# Design review: a nanobody against elongation factor 1-beta

The starting design was a 116-residue nanobody that sat against the strands and adjoining loops of its target, elongation factor 1-beta from Hyperthermus butylicus. All structures and binding outcomes described here were computed, and none was measured.

Target sequence: MARVLVVTTVYPSSPEINLDELVEKIKSKLPSDYEITRYDKVPIAFGLNALKLYVIIPEESEGGTSKLEEILQSVEGVEEIEVEAVHRISEY

Starting nanobody: QLQLVESGGGLVQAGGSLRLSCTASGSVSFMGWFRQGPGKEREFVAVIFLSLGIAYYVDSVKGRFTISRDNAKNTLYLQMNSLKSEDTAVYYCAAVSAEDGGPEYWGKGTRVTVSS

Co-folded model of the target and the binder:
């Protein structure tokens, strides 16, 4: 059963946003077959941080990564997102 | 060595406007504004991610401040409208050079005083 790993950078709408709390908000909006397997707080510059998400989604997801991107953009506290990489996860 | 020259600070009545400028001597990947108010630590105000074209603001200035850039002059602007006394600070231009992923550079600052 093939799945896709999507690596996405999420830019919070304010540097004052707690990124751990933002991850929880994102999780609450994800479909049950979408899974955040890891996240990192990535320095941008001058003490500002972005959120790097590692999300596994089904390979058969309609529109590829478009659904994930729409969900992320809908979360309060998300200003912008950038898909960095998309990898097919080989099964068996 | 990247050089940053700020201008545009001054004394202004509450509710008024000022426009700050910062000219960079070389190519930058990141430019932004920080400020330090009396007795406070330096805080983020606004930034533009030049490769992404994204502008980013601290919540307290959203809707009042606008960051913009004139590529021909290699100049970053901060338009500050509806100024409040809590906006009183030294405003610093900050940048990262595009050429070497180099160190963070700071301007010497320009003072903004908002009187009631």
């Amino acid at each position: 059963m093939a799945r896709v790993l999507v690596v996405t950078t999420v830019y919070p709408s304010s540097p004052e946003i707690n990124l751990d709390e933002l991850v929880e908000k994102i999780k609450s909006k994800l479909p049950s077959d979408y899974e955040i397997t890891r996240y990192d707080k990535v320095p941008i510059a001058f003490g500002l941080n972005a959120l790097k998400l590692y999300v596994i989604i089904p390979e058969e997801s309609e529109g590829g990564t478009s659904k994930l991107e729409e969900i992320l953009q809908s979360v309060e506290g998300v200003e912008e997102i950038e898909v960095e990489a998309v990898h097919r996860i080989s099964e068996y | 060595q990247l050089q940053l020259v700020e201008s545009g600070g001054g004394l202004v009545q509450a509710g008024g406007s000022l426009r700050l400028s910062c000219t960079a001597s070389g190519s930058v990947s990141f430019m932004g504004w920080f400020r330090q108010g009396p007795g406070k630590e330096r805080e983020f105000v606004a930034v533009i991610f030049l490769s992404l074209g994204i502008a980013y603001y601290v919540d307290s200035v959203k809707g009042r401040f606008t960051i913009s850039r004139d590529n021909a002059k290699n100049t970053l602007y901060l338009q500050m409208n509806s100024l409040k006394s809590e906006d009183t600070a030294v405003y610093y231009c900050a940048a990262v050079s595009a050429e070497d992923g180099g160190p963070e550079y700071w301007g010497k600052g320009t003072r903004v005083t908002v009187s009631s």

Numbering is sequential along each chain and follows no antibody scheme. Binder residues Phe30, Phe34, Ala94, Val96, Glu104 and Trp106 gathered around target Phe46, while binder Phe49, Leu52, Ile54 and Tyr56 lay against target Tyr11. Binder Lys62 formed a salt bridge with target Glu79, and binder Asp59 sat near the like-charged target Glu16. In each round, a script mutated the incumbent, the best design up to then.

## CDR1, CDR3 and the target's Phe46 loop

Round 1 combined Phe30→Val and Gly101→Thr, and predicted affinity increased slightly over the start. In CDR1, phenylalanine had touched target Ile44, Ala45, Phe46 and Leu48, whereas the smaller valine kept only Ala45 and Phe46. Binder Val47 gained contact with target Phe46, while binder Phe49 and Tyr56 left target Tyr11 and Glu79, respectively. Position 101, in CDR3, had no steady contact before or after. Neither mutation could be credited alone, and both entered the incumbent.

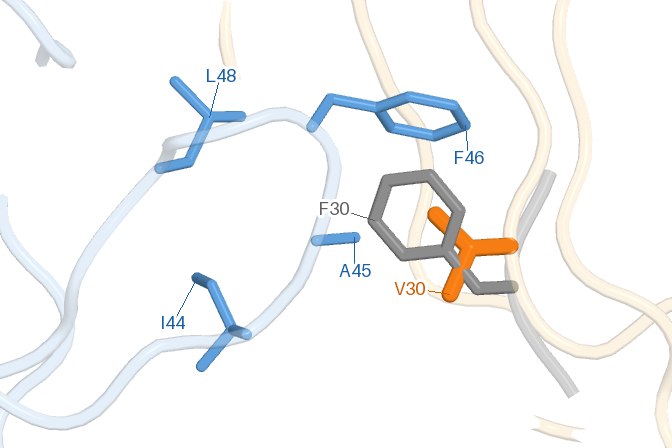
Phe30→Val beside target Ile44, Ala45, Phe46 and Leu48, with the old side chain gray, the new one orange and target residues blue. Here and below, any dashes link polar atoms that lie close in one sampled model; some don't hold up in repeat predictions, and the text doesn't count them.

Round 2, Ala98→Val, left predicted affinity about as it was. Neither side chain at this CDR3 position engaged the target steadily. Binder Tyr57 and Lys62 picked up contacts with target Ser14 without evident benefit, and Ala98 stayed.

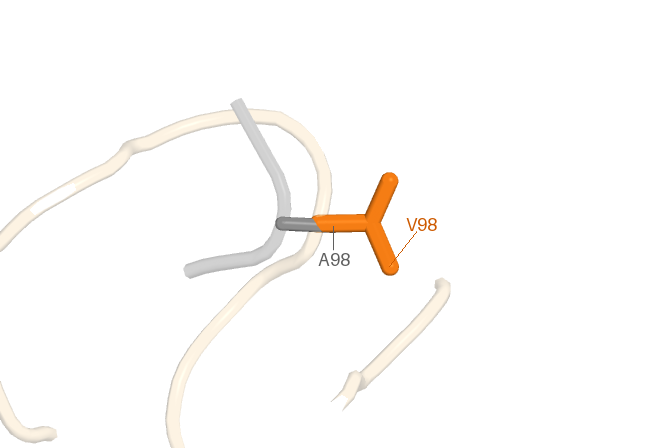
Ala98→Val, with no target residue close enough to draw.

With Met31→Ile in round 3, the modeled binder appeared to hold the target about as tightly. Neither residue made lasting contact with it. Binder Phe49 reached target Leu48 and binder Tyr56 regained target Glu79, but binder Val47 left target Phe46. The incumbent stood.

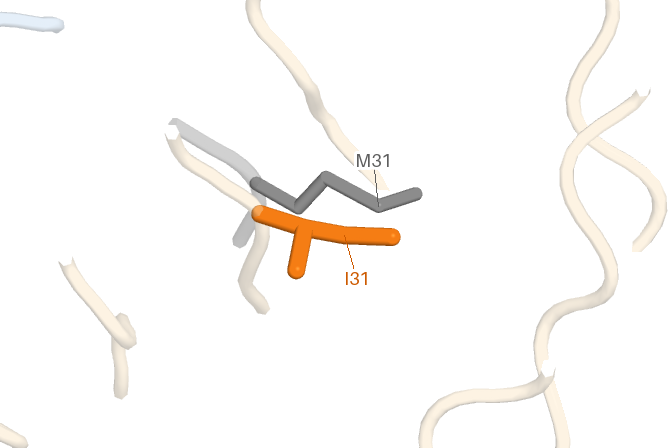
Met31→Ile, with no target residue in drawing range.

When Val96→Thr was modeled in round 4, the complex was destabilized. This CDR3 valine had rested against target Phe46, and the mutant could not be placed reliably. Threonine is similar in shape but trades a methyl for a hydroxyl, so the likely cost was polarity beside an aromatic ring. Valine was retained.

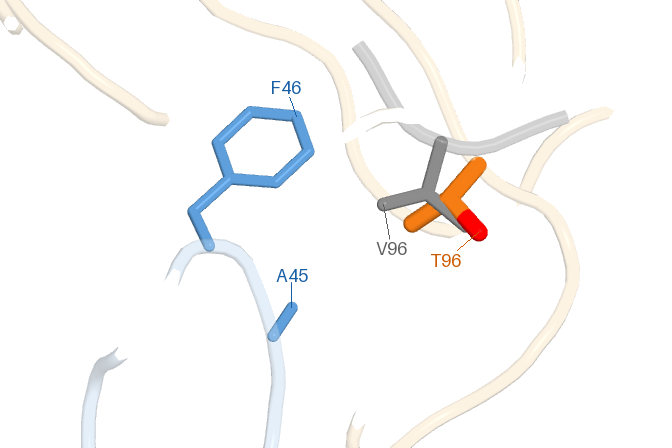
Val96→Thr beside target Ala45 and Phe46.

## Along the target's Tyr11 and Ile44 to Phe46

Following Phe49→Val in round 5, predicted affinity was roughly maintained. The CDR2 phenylalanine had covered target Ile44 and Ala45, while valine only grazed Ile44. Elsewhere, binder Ile54 gained target Glu79, and binder Phe44 and Val47 lost some packing. The ring seemed dispensable, but the mutation was not adopted.

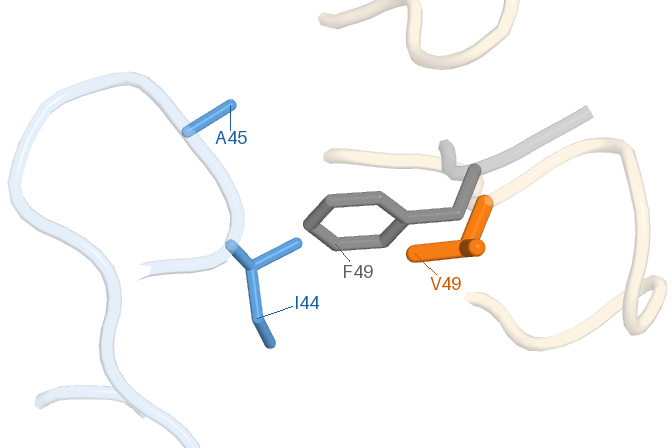
Phe49→Val beside target Ile44 and Ala45.

Round 6, Glu104→Phe, weakened predicted affinity. The CDR3 glutamate had both leaned on target Phe46 and hydrogen-bonded to its backbone, and no dependable binding arrangement emerged for the mutant. A phenylalanine side chain cannot make that bond, which may explain the loss, as may its bulk. Glu104 stayed.

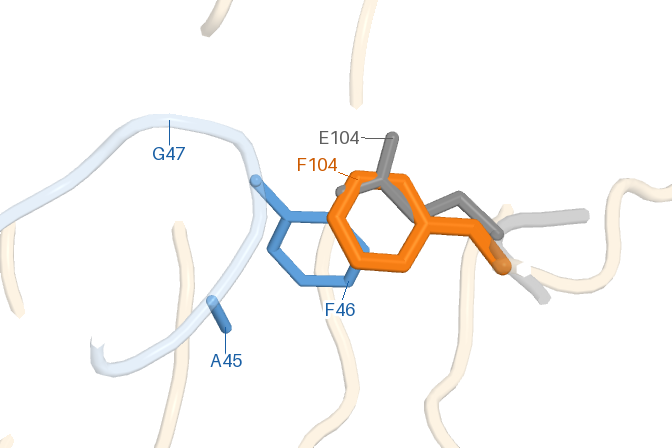
Glu104→Phe beside target Ala45, Phe46 and Gly47.

With Phe49→Leu in round 7, the binder was predicted to bind slightly more tightly. Leucine kept target Ile44 and exchanged Ala45 for Tyr11, plausibly spanning a gap for which valine had been too short. Binder Tyr56 gained a hydrogen bond to the backbone of target Pro12 and packing against Ser14 and Pro15, although binder Asp59 and Lys62 lost hydrogen bonds to that same stretch and binder Val47 left target Phe46. Leu49 was carried forward.

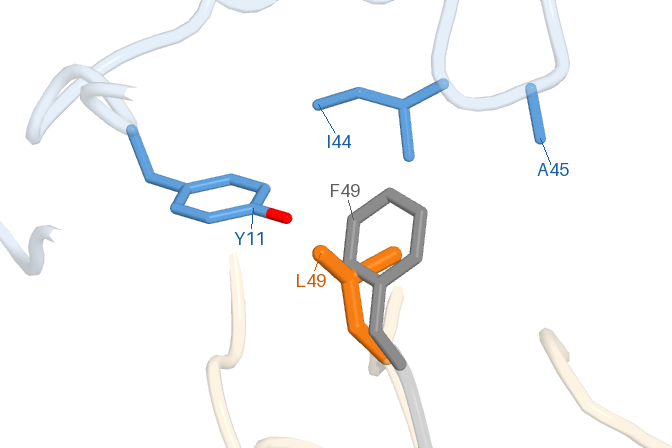
Phe49→Leu beside target Tyr11, Ile44 and Ala45.

When Leu50→Val was modeled in round 8, the complex was slightly stabilized. This CDR2 position had no steady target contact in either form, and binder Phe44 lost its contact with target Leu48. The contacts did not explain the gain, but Val50 joined the incumbent.

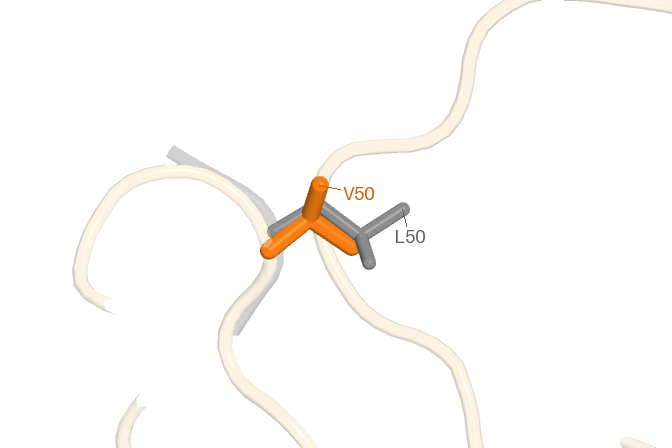
Leu50→Val, with no target residue near enough to show.

After Leu49→Ile in round 9, computed affinity held about level with the incumbent's. Both isomers touched target Tyr11 and Ile44, and binder Val47 regained target Phe46. The site seemed indifferent to where a side chain of this size branched, and leucine remained.

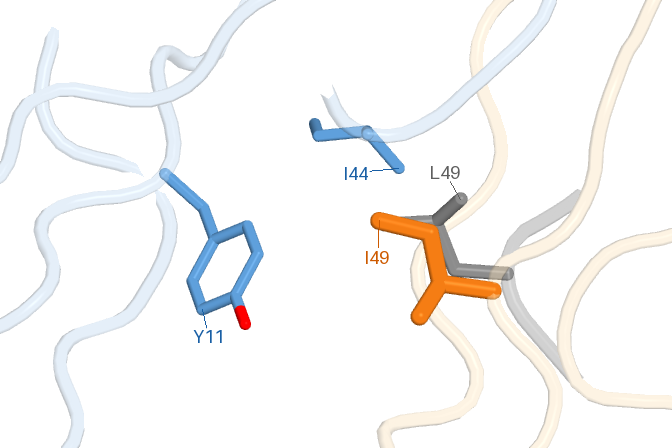
Leu49→Ile beside target Tyr11 and Ile44.

Round 10, Val30→Trp, lowered predicted affinity. Tryptophan kept valine's contacts with target Ala45 and Phe46 and added packing and a backbone hydrogen bond at Ile44. However, despite further gains elsewhere, binder Leu49 lost target Ile44 and binder Val96 lost target Phe46. The large ring probably made its contacts at its neighbors' expense, and Val30 was kept.

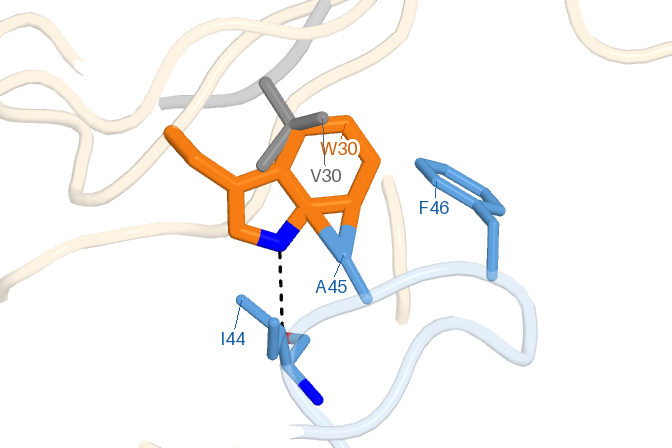
Val30→Trp beside target Ile44, Ala45 and Phe46.

With Ile54→Leu in round 11, the modeled binder appeared to bind less tightly. Isoleucine in CDR2 had touched target Tyr11, Glu79 and Glu80, and leucine missed Glu79. Binder Tyr56 shifted toward target Tyr11 and Ile44, giving up its hydrogen bond to Pro12 and its contacts with Ser14 and Pro15. Branching near the backbone may have fitted this surface better, and Ile54 stayed.

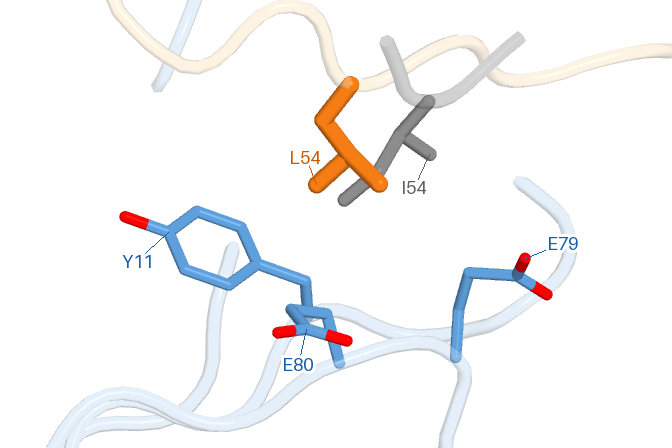
Ile54→Leu beside target Tyr11, Glu79 and Glu80.

## The base of CDR3 and the CDR2 turn

When Ala95→Gly was modeled in round 12, the stability of the complex was essentially unaffected. Both residues only brushed target Phe46, suggesting that the methyl contributed little. Binder Tyr56 traded target Ser14 and Pro15 for Tyr11, while binder Asp59 gained a hydrogen bond to target Ser14. The incumbent kept alanine.

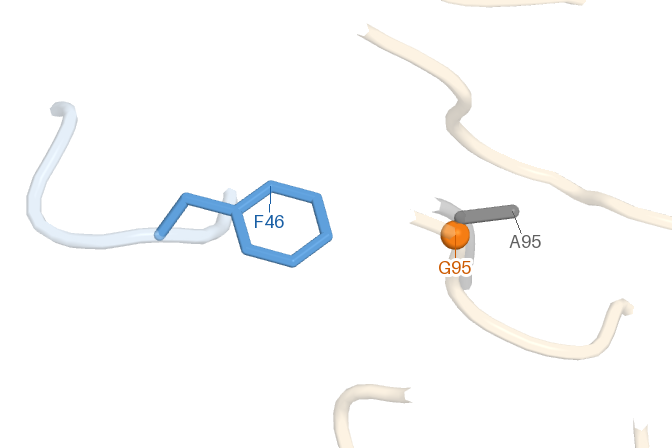
Ala95→Gly beside target Phe46.

Following Val96→Met in round 13, predicted affinity decreased. Methionine retained target Phe46 and also reached Ala45, but binder Tyr56 came away from target Ser14 and Pro15. Taken with the threonine result, this suggested that position 96 needed a side chain both compact and nonpolar. Valine remained.

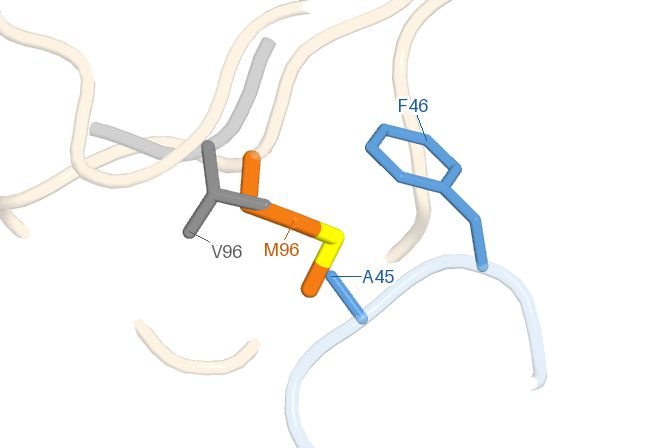
Val96→Met beside target Ala45 and Phe46.

Round 14 paired Gly53→Asn with Pro103→Arg and left predicted affinity much the same. Neither position, in CDR2 and CDR3 respectively, had steady target contact before or after. The new polar groups apparently found no partner, and neither mutation was kept.

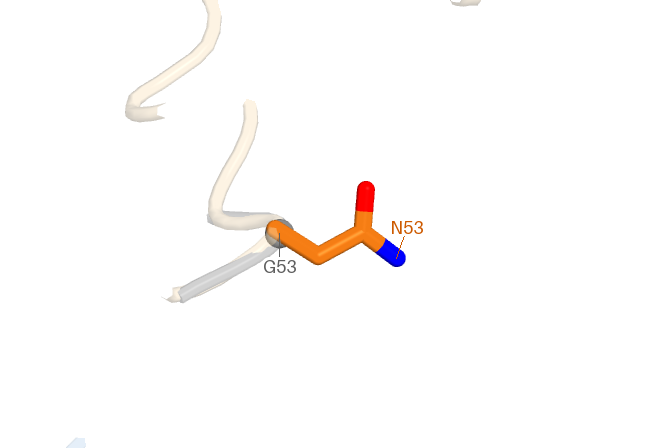
Gly53→Asn, with no target residue close enough to draw.

With Ala95→Trp in round 15, the binder was predicted to bind less tightly. For all its size, tryptophan only skimmed target Phe46, as alanine had. Binder Tyr56 moved to target Tyr11 and Ile44, losing Ser14, Pro15 and its hydrogen bond to Pro12. That bond had survived the tolerated glycine, so the bulk may have done its harm indirectly by shifting the fit. Ala95 stayed.

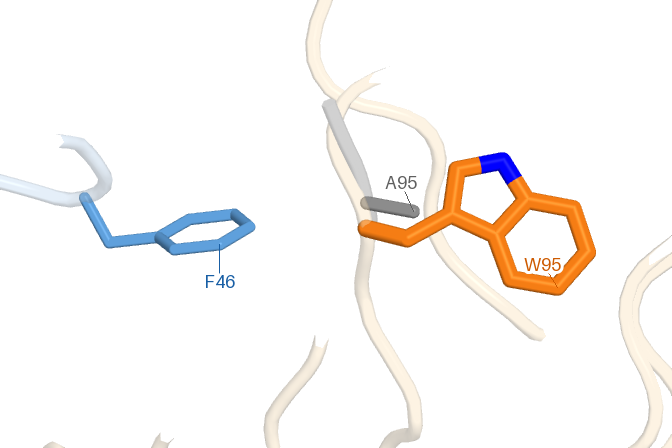
Ala95→Trp beside target Phe46.

When Gly53→Asn was modeled alone in round 16, the complex was about as stable as before. Asparagine, like glycine, made no persistent target contact, in agreement with round 14. The incumbent was unchanged.

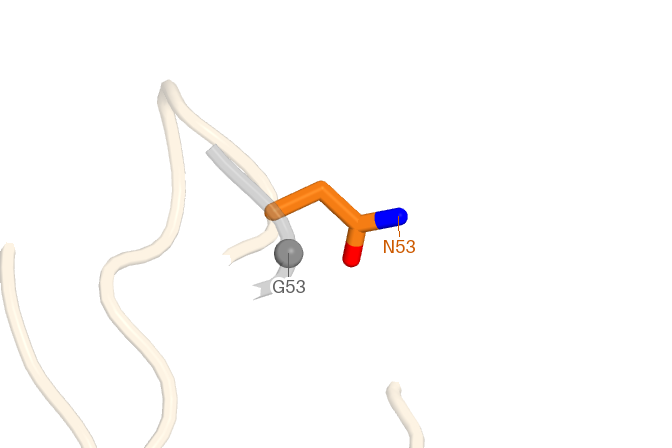
Gly53→Asn on its own, with no target residue in drawing range.

## The central face and the rim

After Val47→Trp in round 17, predicted affinity fell sharply. Valine, in the framework just before CDR2, had sat against target Leu48, and the mutant yielded no trustworthy placement on the target. There was probably no room for an indole between the two faces. Val47 was retained.

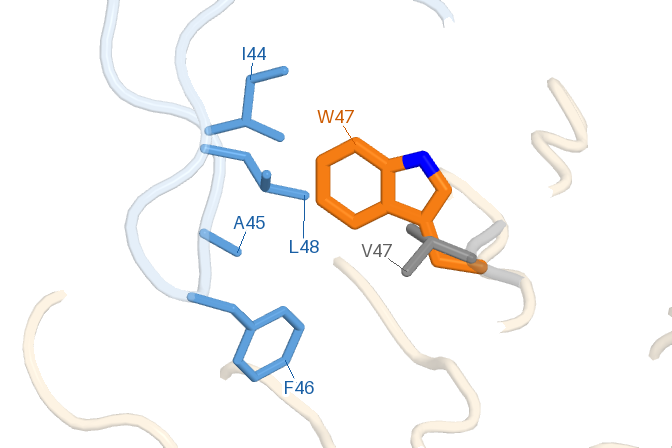
Val47→Trp near target Ile44, Ala45, Phe46 and Leu48, with the old binder laid onto the new pose.

Round 18, Ser51→Arg, improved predicted affinity. The CDR2 serine had made no steady target contact, whereas arginine formed a salt bridge with target Glu82. Its length and positive charge likely suited this acidic strand, which also carries target Glu79 and Glu80, and no other contact was given up. Arg51 entered the incumbent.

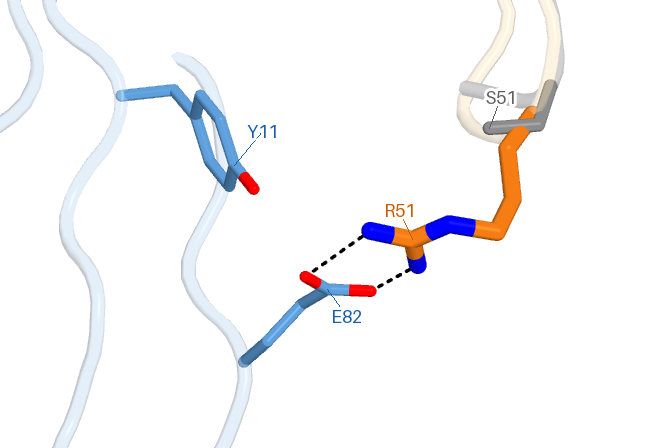
Ser51→Arg beside target Tyr11 and Glu82.

With Val28→Thr and Val96→Thr in round 19, the modeled binder appeared to hold the target less tightly. Position 28 had no steady contact either way, while position 96 went from resting on target Phe46 to scarcely reaching it. Binder Lys62 gained a salt bridge with target Glu16, but binder Phe44, Val47 and Leu49 lost target Pro15, Leu48 and Ile44, respectively. Round 4 made Thr96 the likelier cause, though a role for Thr28 was not excluded. Both mutations were dropped.

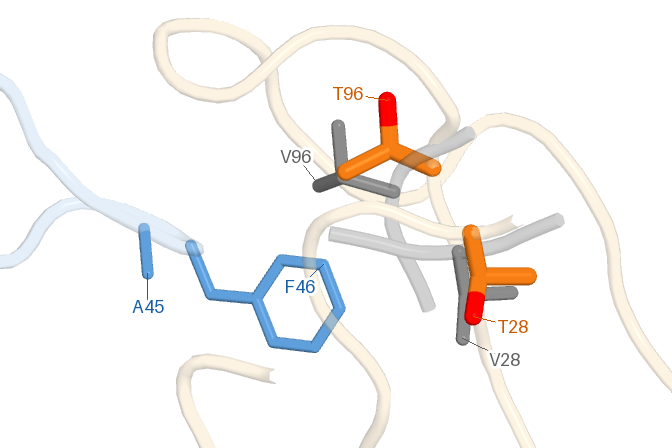
Val96→Thr and Val28→Thr, shown with target Ala45 and Phe46.

## The interface as a whole

The best design was the incumbent from round 18, carrying Phe30→Val, Phe49→Leu, Leu50→Val, Ser51→Arg and Gly101→Thr. It was predicted to bind far better than the start, with moderate confidence in the modeled interface.

Final nanobody: QLQLVESGGGLVQAGGSLRLSCTASGSVSVMGWFRQGPGKEREFVAVILVRLGIAYYVDSVKGRFTISRDNAKNTLYLQMNSLKSEDTAVYYCAAVSAEDTGPEYWGKGTRVTVSS

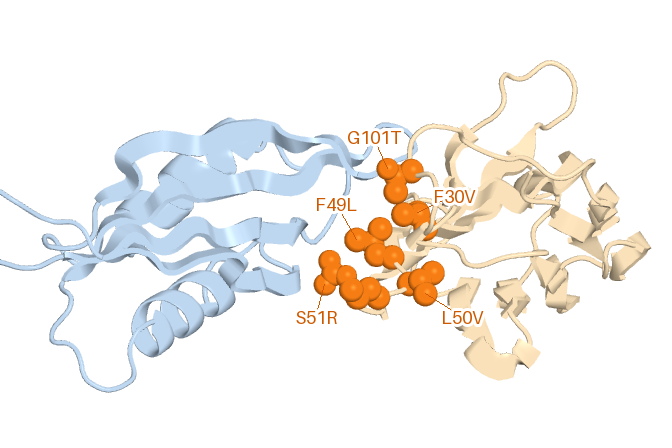
The whole final complex, with the target pale blue, the binder pale orange and side chains that differ from the start as orange spheres.

The predictions favored a close, largely nonpolar enclosure for target Phe46, built from binder Val30, Phe34, Ala94, Val96 and Trp106, with binder Glu104 hydrogen-bonding to the target backbone. Compact valines suited binder positions 30 and 96, as well as position 47 against target Leu48. Binder Phe34, Ala94 and Trp106 were never varied, so their importance was inferred from contacts alone.

Around target Tyr11, the predictions favored medium-sized aliphatic side chains: leucine or isoleucine at binder position 49, and isoleucine at 54. Binder Tyr56 lay along target Pro12 to Pro15, and losing its hydrogen bond there accompanied weaker predicted binding. The clearest single gain came from arginine at binder position 51, opposite target Glu82.

The predictions disfavored tryptophan at binder positions 30, 95 and especially 47, a polar or longer side chain at 96, leucine at 54, and phenylalanine in place of Glu104. Overall, they favored modest hydrophobic side chains that left neighboring contacts intact, together with a positive charge reaching the target's acidic strand.